The surface this antibody Fv covers combines strands, loops and a helical face of a DUF3903 domain-containing protein from Bacillus. Structures and binding effects alike are computed rather than measured, so they may be mistaken.

Target sequence: MIHRYEIEFSIMYGGKVTNLQSTIIPASSLEEANEKLQSEVKRRLGTCRVKIDTASLCSSEDGRYIIEPK

Starting design: VH: QVQLVQSGAEVKKPGASVKVSCKASGYNFTLFNIHWVRQAPGQGLEWMGRINPNFDDTKYAPRLQDRVTMTRDTSTSTVYMELSSLRSEDTAVYYCASLLIPSDYWGQGTTVTVSS VL: DVVMTQSPLSLPVTLGQPASISCKSSQSLLGSNGKNYLNWFQQRPGQSPRRLIYQASNRAPGVPDRFSGSGSGTDFTLKISRVEAEDVGVYYCLQRFNGSYLFGQGTRLEIK

Here is the predicted structure of the unmutated complex.
Amino acid sequence: MIHRYEIEFSIMYGGKVTNLQSTIIPASSLEEANEKLQSEVKRRLGTCRVKIDTASLCSSEDGRYIIEPK
Amino acid sequence: QVQLVQSGAEVKKPGASVKVSCKASGYNFTLFNIHWVRQAPGQGLEWMGRINPNFDDTKYAPRLQDRVTMTRDTSTSTVYMELSSLRSEDTAVYYCASLLIPSDYWGQGTTVTVSS
Amino acid sequence: DVVMTQSPLSLPVTLGQPASISCKSSQSLLGSNGKNYLNWFQQRPGQSPRRLIYQASNRAPGVPDRFSGSGSGTDFTLKISRVEAEDVGVYYCLQRFNGSYLFGQGTRLEIK
């Protein structure tokens, strides 16, 4: 039900694009993980856009699946 | 606003342990890693490790991995760094940090003094 | 083991003049995606560190354009085109690889 999503992303802020950075987000779907990430980054920075580069579903401690972002 | 507030200064003897706390507020505590960095007097910065608070997922600097433990308490939005078998060279200011480009936030630092 | 080496360790500079700081890694910081995982941080006296440069050459928001970063692989440079009084402090390179971080030993910049 709750999965681990390791997300690599960049942020468009102030006309610039940040480096790729990553975090692990608990969610029931990639859509929910994306919504959590977008909401929190926007809360910290205000006007910005988060671009997801890759997302991985961690189904085991060392197992990962690549999920194409929408 | 995002804040990281650390516990107060500590004085310890060699061989003891120290546990420094870092309380987060102003954001979803479980979404991002918290890093620990220390700085000995007159010396540079040393990365100690990081914790992802949601999964209790940790990664430690190889030089410290036998002595450092990072934990969290999600009910109080607090992470902890414990360093055991203290030596005089562990005398330093210890910082916690949320490193999310471009919104990096640092705690105020905690001085730990190890002296006989 | 991986080693980060900065030079010089002490850098006295006349106000208004350029400054240049080198960082060398014993291991290539060039990722498989063609990006260098190298950052520069500034620590002013009595303050927590602040990010200046990420991905070797990109300025963090709010960082003046007199700061620039360059380099690839193992050799990186931070430049300040015209040093101002507020630039006094210690500058660190920071590498990120395999989820770990390692700081250079720092370069102390002072106005002479």

HC and LC mark the binder's heavy and light chains, each numbered sequentially. The baseline is the best design so far, initially the starting one, which the prediction cannot place reliably on the target.

Do HC Tyr27 to Asp, Leu100 to Phe and Ser103 to Gly, at positions with no established contacts, render the binder less effective? No, it is predicted to be about equally effective. Its placement stays uncertain, and the baseline stands.

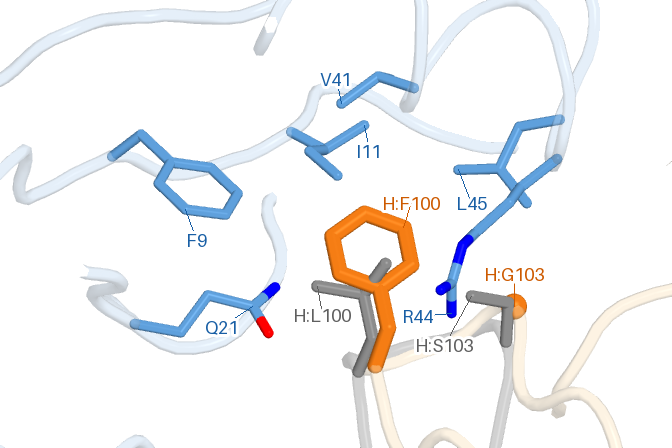
HC Leu100 to Phe and Ser103 to Gly near target Phe9, Ile11 and Leu45, with old side chains gray, new ones orange and target residues blue. These views use one predicted model apiece and draw its polar contacts as dashes; a bond that most other predictions lack is treated as absent in the text.

Do HC Tyr27 to Phe, HC Ser98 to Thr and LC Arg59 to Tyr, likewise without known contacts, reduce affinity? No, predicted affinity stays roughly as it is. No dependable interface emerges, and the mutations are dropped.

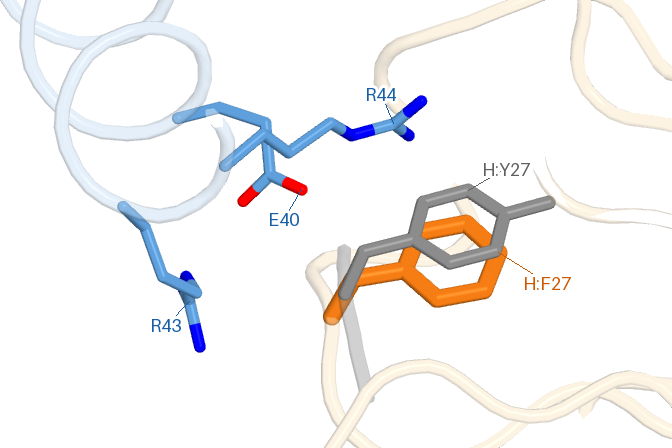
HC Tyr27 to Phe, with target Glu40, Arg43 and Arg44.

Is it true that HC Leu31 to Tyr, Leu100 to Ala and Ile101 to Lys, three loop positions with no defined partners, would leave binding unaffected? No, predicted binding drops. With neither design reliably placed, contacts cannot explain why.

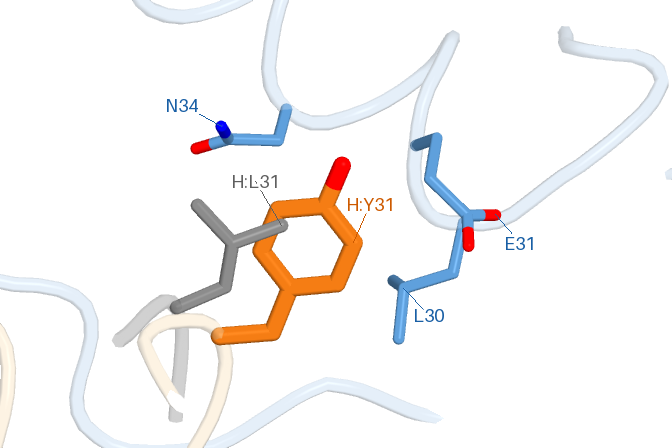
HC Leu31 to Tyr with target Leu30, Glu31 and Asn34, the old binder laid onto the new pose.

Does LC Tyr54 to Trp, at a framework position with no established contact, favour or disfavour binding? It strongly favours predicted binding. The binder now settles into a definite position, with the tryptophan against target Lys16, Val17 and Thr18. Its larger ring probably covers enough of this loop to anchor the complex. This variant becomes the baseline.

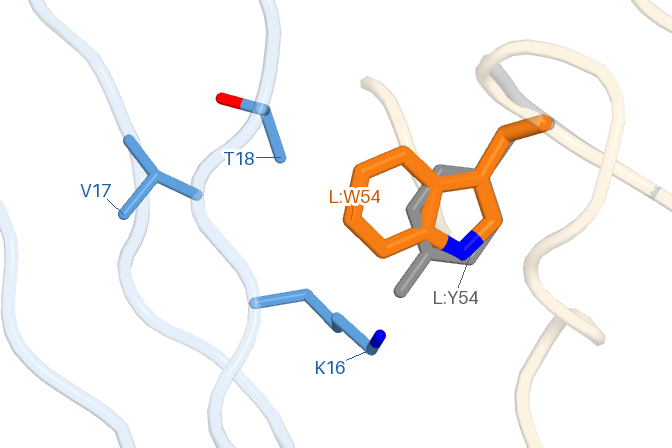
LC Tyr54 to Trp with target Lys16, Val17 and Thr18, the old binder laid onto the new pose.

HC Phe55 rests on target Arg4 and Ile24. Does Phe55 to Pro render the binder less effective? Yes, less effective in the model. Proline touches the same two residues, but it presumably offers them less surface and may constrain the CDR-H2 backbone. Phenylalanine stays.

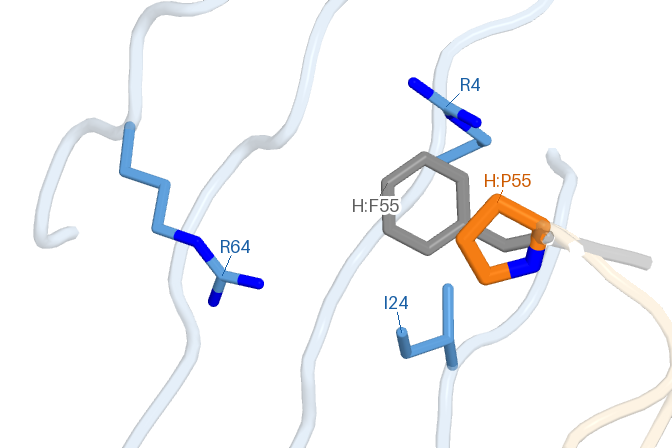
HC Phe55 to Pro, with target Arg4, Ile24 and Arg64.

HC Leu31 lies against target Ile25, Lys36 and Glu40, its backbone hydrogen-bonded to Thr23. HC Phe55 meets target Arg4 and Ile24, and LC Asn58 meets target Lys16. Do HC Leu31 to Tyr, HC Phe55 to Asp and LC Asn58 to Val reduce affinity? Yes, predicted affinity falls sharply, and the binder loses its defined position. Crowding at 31 or lost aromatic surface at 55 could contribute, but neither is isolated here.

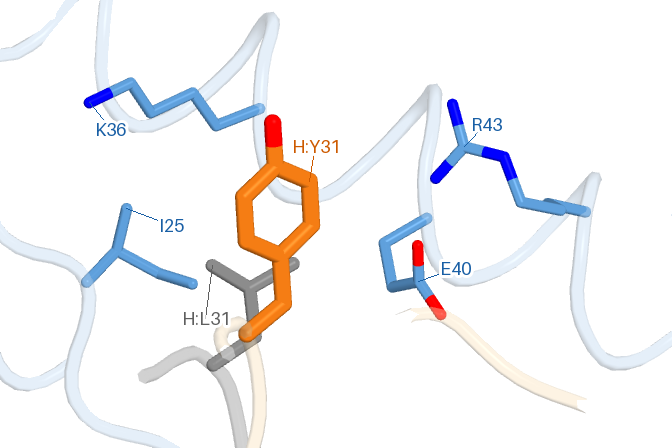
HC Leu31 to Tyr, with target Ile25, Lys36, Glu40 and Arg43.

LC Tyr37 sits against target Asn19. Is it true that Tyr37 to Phe would leave binding unaffected? No, predicted binding rises. The ring keeps its contact, so the hydroxyl appears dispensable. Elsewhere, HC Asn52 gains a hydrogen bond to the backbone of target Ile24, and HC Asp57 now touches that residue, suggesting a small change in seating. This is the new baseline.

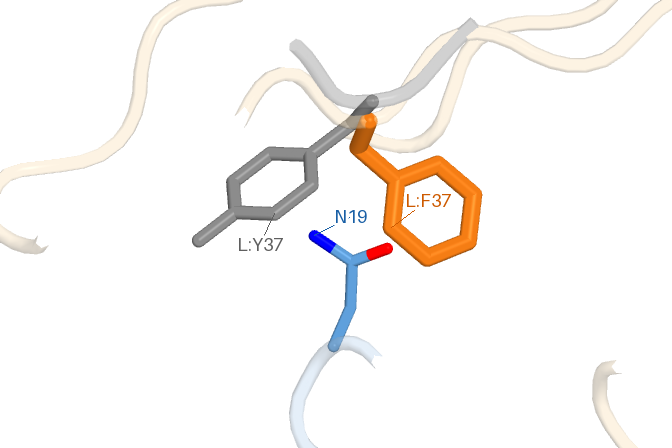
LC Tyr37 to Phe, with target Asn19.

HC Ile101 contacts target Thr18 and Gln21, and its backbone hydrogen-bonds to Gln21. Does Ile101 to Lys favour or disfavour binding? It heavily disfavours predicted binding. Lysine keeps the Thr18 contact and the hydrogen bond but no longer leans on Gln21. HC Asn52 lets go of target Ile24, and LC Arg96 loses its bond to the backbone of target Leu20. A long, positive side chain seems to unsettle the wider interface.

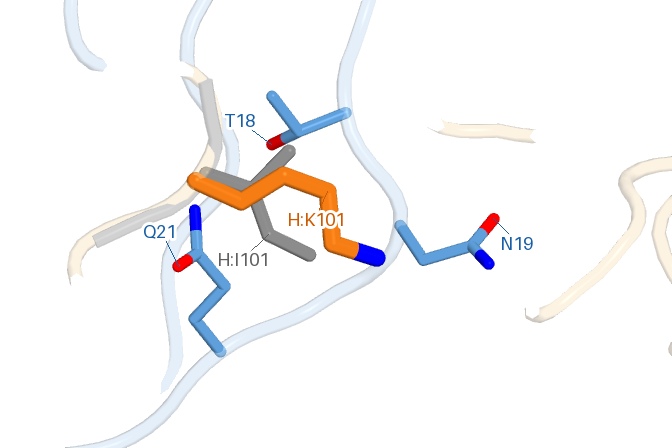
HC Ile101 to Lys, with target Thr18, Asn19 and Gln21.

Does HC Ile101 to Phe, at the same spot beside target Thr18 and Gln21, render the binder less effective? Yes, much less effective in the model. Local contacts survive, and new ones form with target Arg44 and Asn19. However, HC Thr30 leaves target Pro26, HC Leu100 leaves target Ile11, and the HC Asn52 hydrogen bond breaks. The bulky ring may shift the heavy chain, so isoleucine is kept.

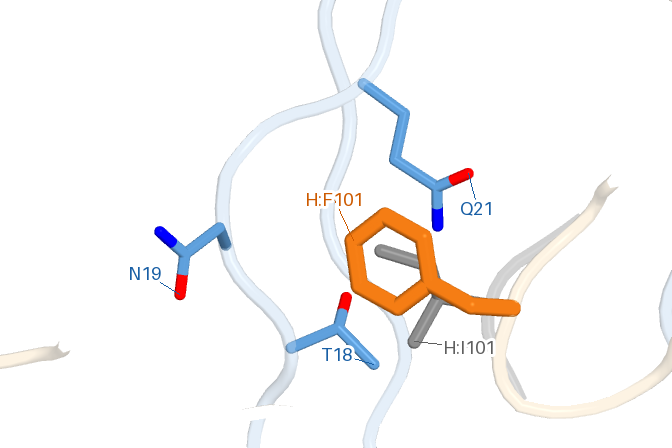
HC Ile101 to Phe, with target Thr18, Asn19 and Gln21.

HC Asp57 touches target Ile24, HC Leu100 nestles against target Phe9, Ile11 and Arg44, and LC Trp54 covers target Lys16 through Thr18. Do HC Asp57 to Leu, HC Leu100 to Ile and LC Trp54 to Tyr reduce affinity? Yes, predicted affinity drops greatly. Leu57 still meets Ile24, but Ile100 loses Phe9 and only grazes its neighbours, while Tyr54 retains just Thr18. Looser packing at two sites plausibly outweighs new bonds between LC Gln55 and target Asn19.

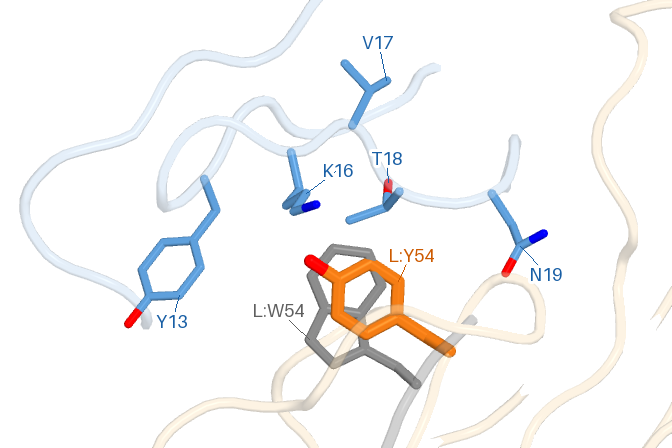
LC Trp54 to Tyr, with target Tyr13 and Lys16 through Asn19.

HC Asn54 touches target Pro26 and hydrogen-bonds through its backbone to target Arg4. HC Ser103 meets target Leu45, and LC Lys35 bonds to the backbone of target Val17. Is it true that HC Asn54 to Asp, HC Ser103 to Thr and LC Lys35 to Arg would leave binding unaffected? No, predicted binding rises. Asp54 forms a salt bridge with Arg4 and keeps Pro26, Thr103 stays on Leu45, and Arg35 rests against Val17 without the hydrogen bond. The charge pair is an appealing explanation, though the credit cannot be divided. All three enter the baseline.

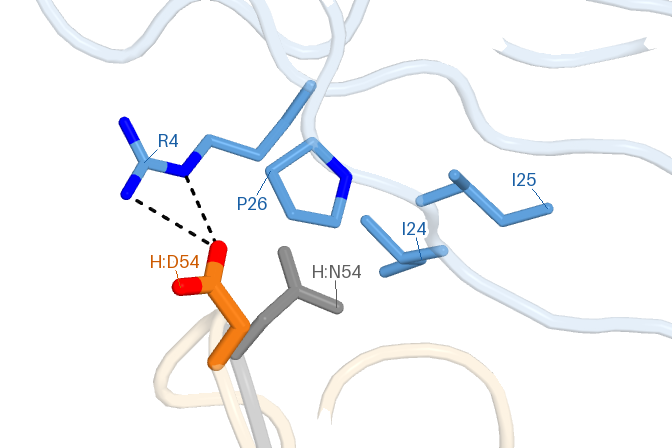
HC Asn54 to Asp, with target Arg4, Ile24, Ile25 and Pro26.

HC Gly26 brushes target Arg43, HC Asn28 brushes target Lys36 and Glu40, and HC Tyr105 lies on target Arg44. Do Gly26 to Ala, Asn28 to Gln and Tyr105 to Arg favour or disfavour binding? They strongly disfavour predicted binding. Ala26 and Gln28 make no lasting contact, and Arg105 hardly reaches Arg44, perhaps because like charges repel. CDR-H1 contacts also rearrange and the HC Asp54 salt bridge disappears, so no single cause stands out.

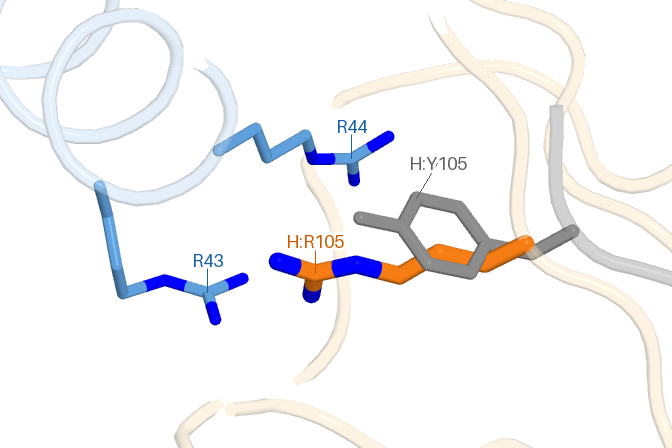
HC Tyr105 to Arg, with target Arg43 and Arg44.

HC Tyr27 contacts target Glu40, HC Pro102 sits against target Tyr13 and Leu45, and LC Trp54 spans target Lys16 through Thr18. Do HC Tyr27 to Arg, HC Pro102 to Tyr and LC Trp54 to Leu render the binder less effective? Yes, far less effective in the model, which can no longer place it reliably. Losing the tryptophan is a likely contributor, though the other mutations may matter too.

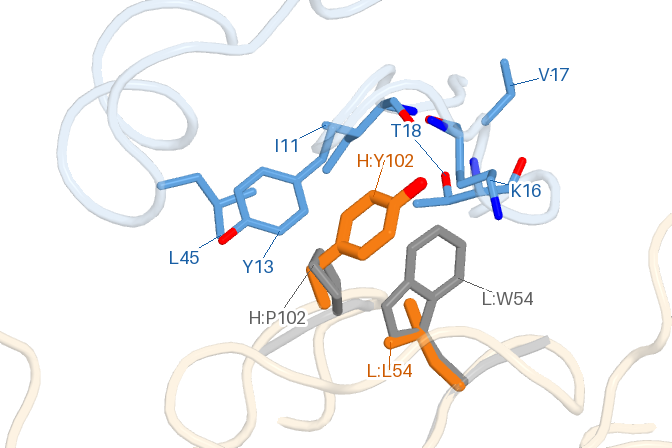
HC Pro102 to Tyr and LC Trp54 to Leu with target Tyr13, Lys16 through Thr18 and Leu45, the variant laid onto the earlier design's pose.

Does HC Ile101 to Glu, replacing the side chain that meets target Thr18 and Gln21, reduce affinity? No, predicted affinity is about unchanged, and the baseline stands. Like lysine, glutamate stops leaning on Gln21 while keeping Thr18 and the backbone bond. It also hydrogen-bonds to the backbone of target Asn19, which may compensate. This position evidently need not be hydrophobic.

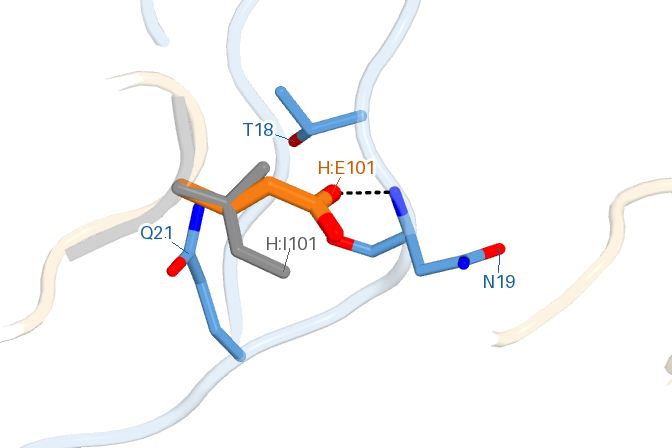
HC Ile101 to Glu, with target Thr18, Asn19 and Gln21.

Is it true that LC Trp54 to Tyr alone, replacing the ring over target Lys16, Val17 and Thr18, would leave binding unaffected? No, predicted binding drops. Tyrosine reaches only Thr18, and HC Pro102 loses target Tyr13. The smaller ring apparently cannot span the loop, so tryptophan remains.

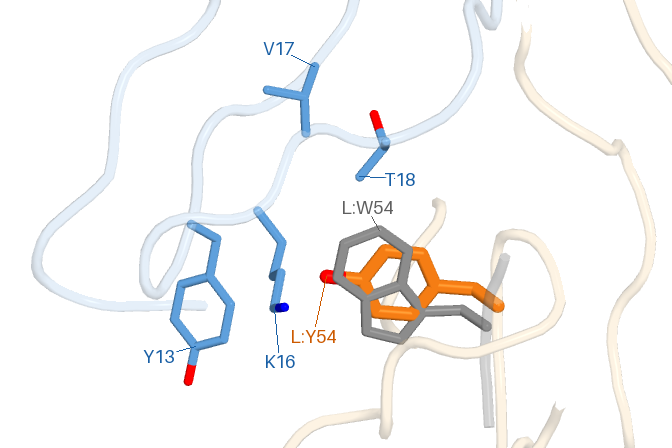
LC Trp54 to Tyr, with target Tyr13, Lys16, Val17 and Thr18.

HC Asp57 lies against target Ile24. Does Asp57 to Ala favour or disfavour binding? It does neither appreciably, according to the prediction. Alanine only skims Ile24, suggesting that this contact contributes little. The baseline is retained.

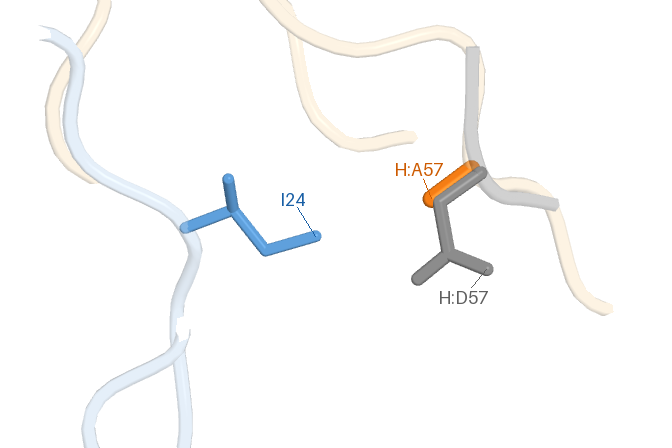
HC Asp57 to Ala, with target Ile24.

The best design carries HC Asn54 to Asp and Ser103 to Thr, plus LC Lys35 to Arg, Tyr37 to Phe and Tyr54 to Trp. It has a well-defined modelled interface and is predicted to bind far better than the start.

Final design: VH: QVQLVQSGAEVKKPGASVKVSCKASGYNFTLFNIHWVRQAPGQGLEWMGRINPDFDDTKYAPRLQDRVTMTRDTSTSTVYMELSSLRSEDTAVYYCASLLIPTDYWGQGTTVTVSS VL: DVVMTQSPLSLPVTLGQPASISCKSSQSLLGSNGRNFLNWFQQRPGQSPRRLIWQASNRAPGVPDRFSGSGSGTDFTLKISRVEAEDVGVYYCLQRFNGSYLFGQGTRLEIK

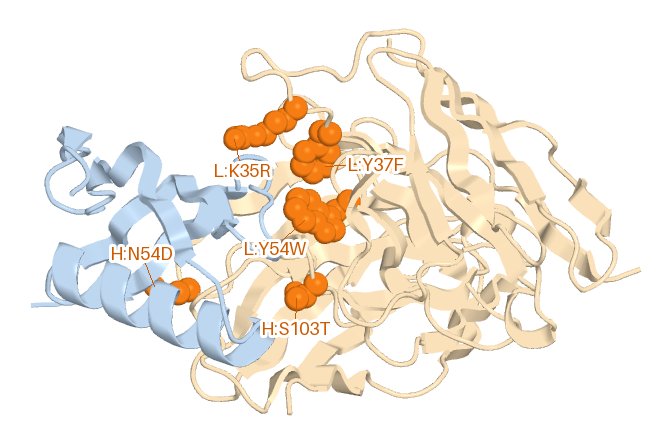
The whole final complex, with the target pale blue, the binder pale orange and side chains that differ from the start as orange spheres.

The predictions most clearly favour tryptophan at LC 54, spanning target Lys16 through Thr18. They also prefer phenylalanine to tyrosine at LC 37, beside target Asn19, and to proline at HC 55, over target Arg4 and Ile24. HC 101 accepts isoleucine or glutamate, while HC 57 tolerates alanine.

With support only from combined mutations, the predictions favour an acid at HC 54 facing target Arg4 and tyrosine at HC 105 against target Arg44. The same holds for nonpolar packing by HC Leu31 on target Ile25, HC Leu100 on target Phe9 and Ile11, and HC Pro102 on target Tyr13 and Leu45. They argue against shrinking LC 54, putting proline at HC 55, and placing lysine or phenylalanine at HC 101.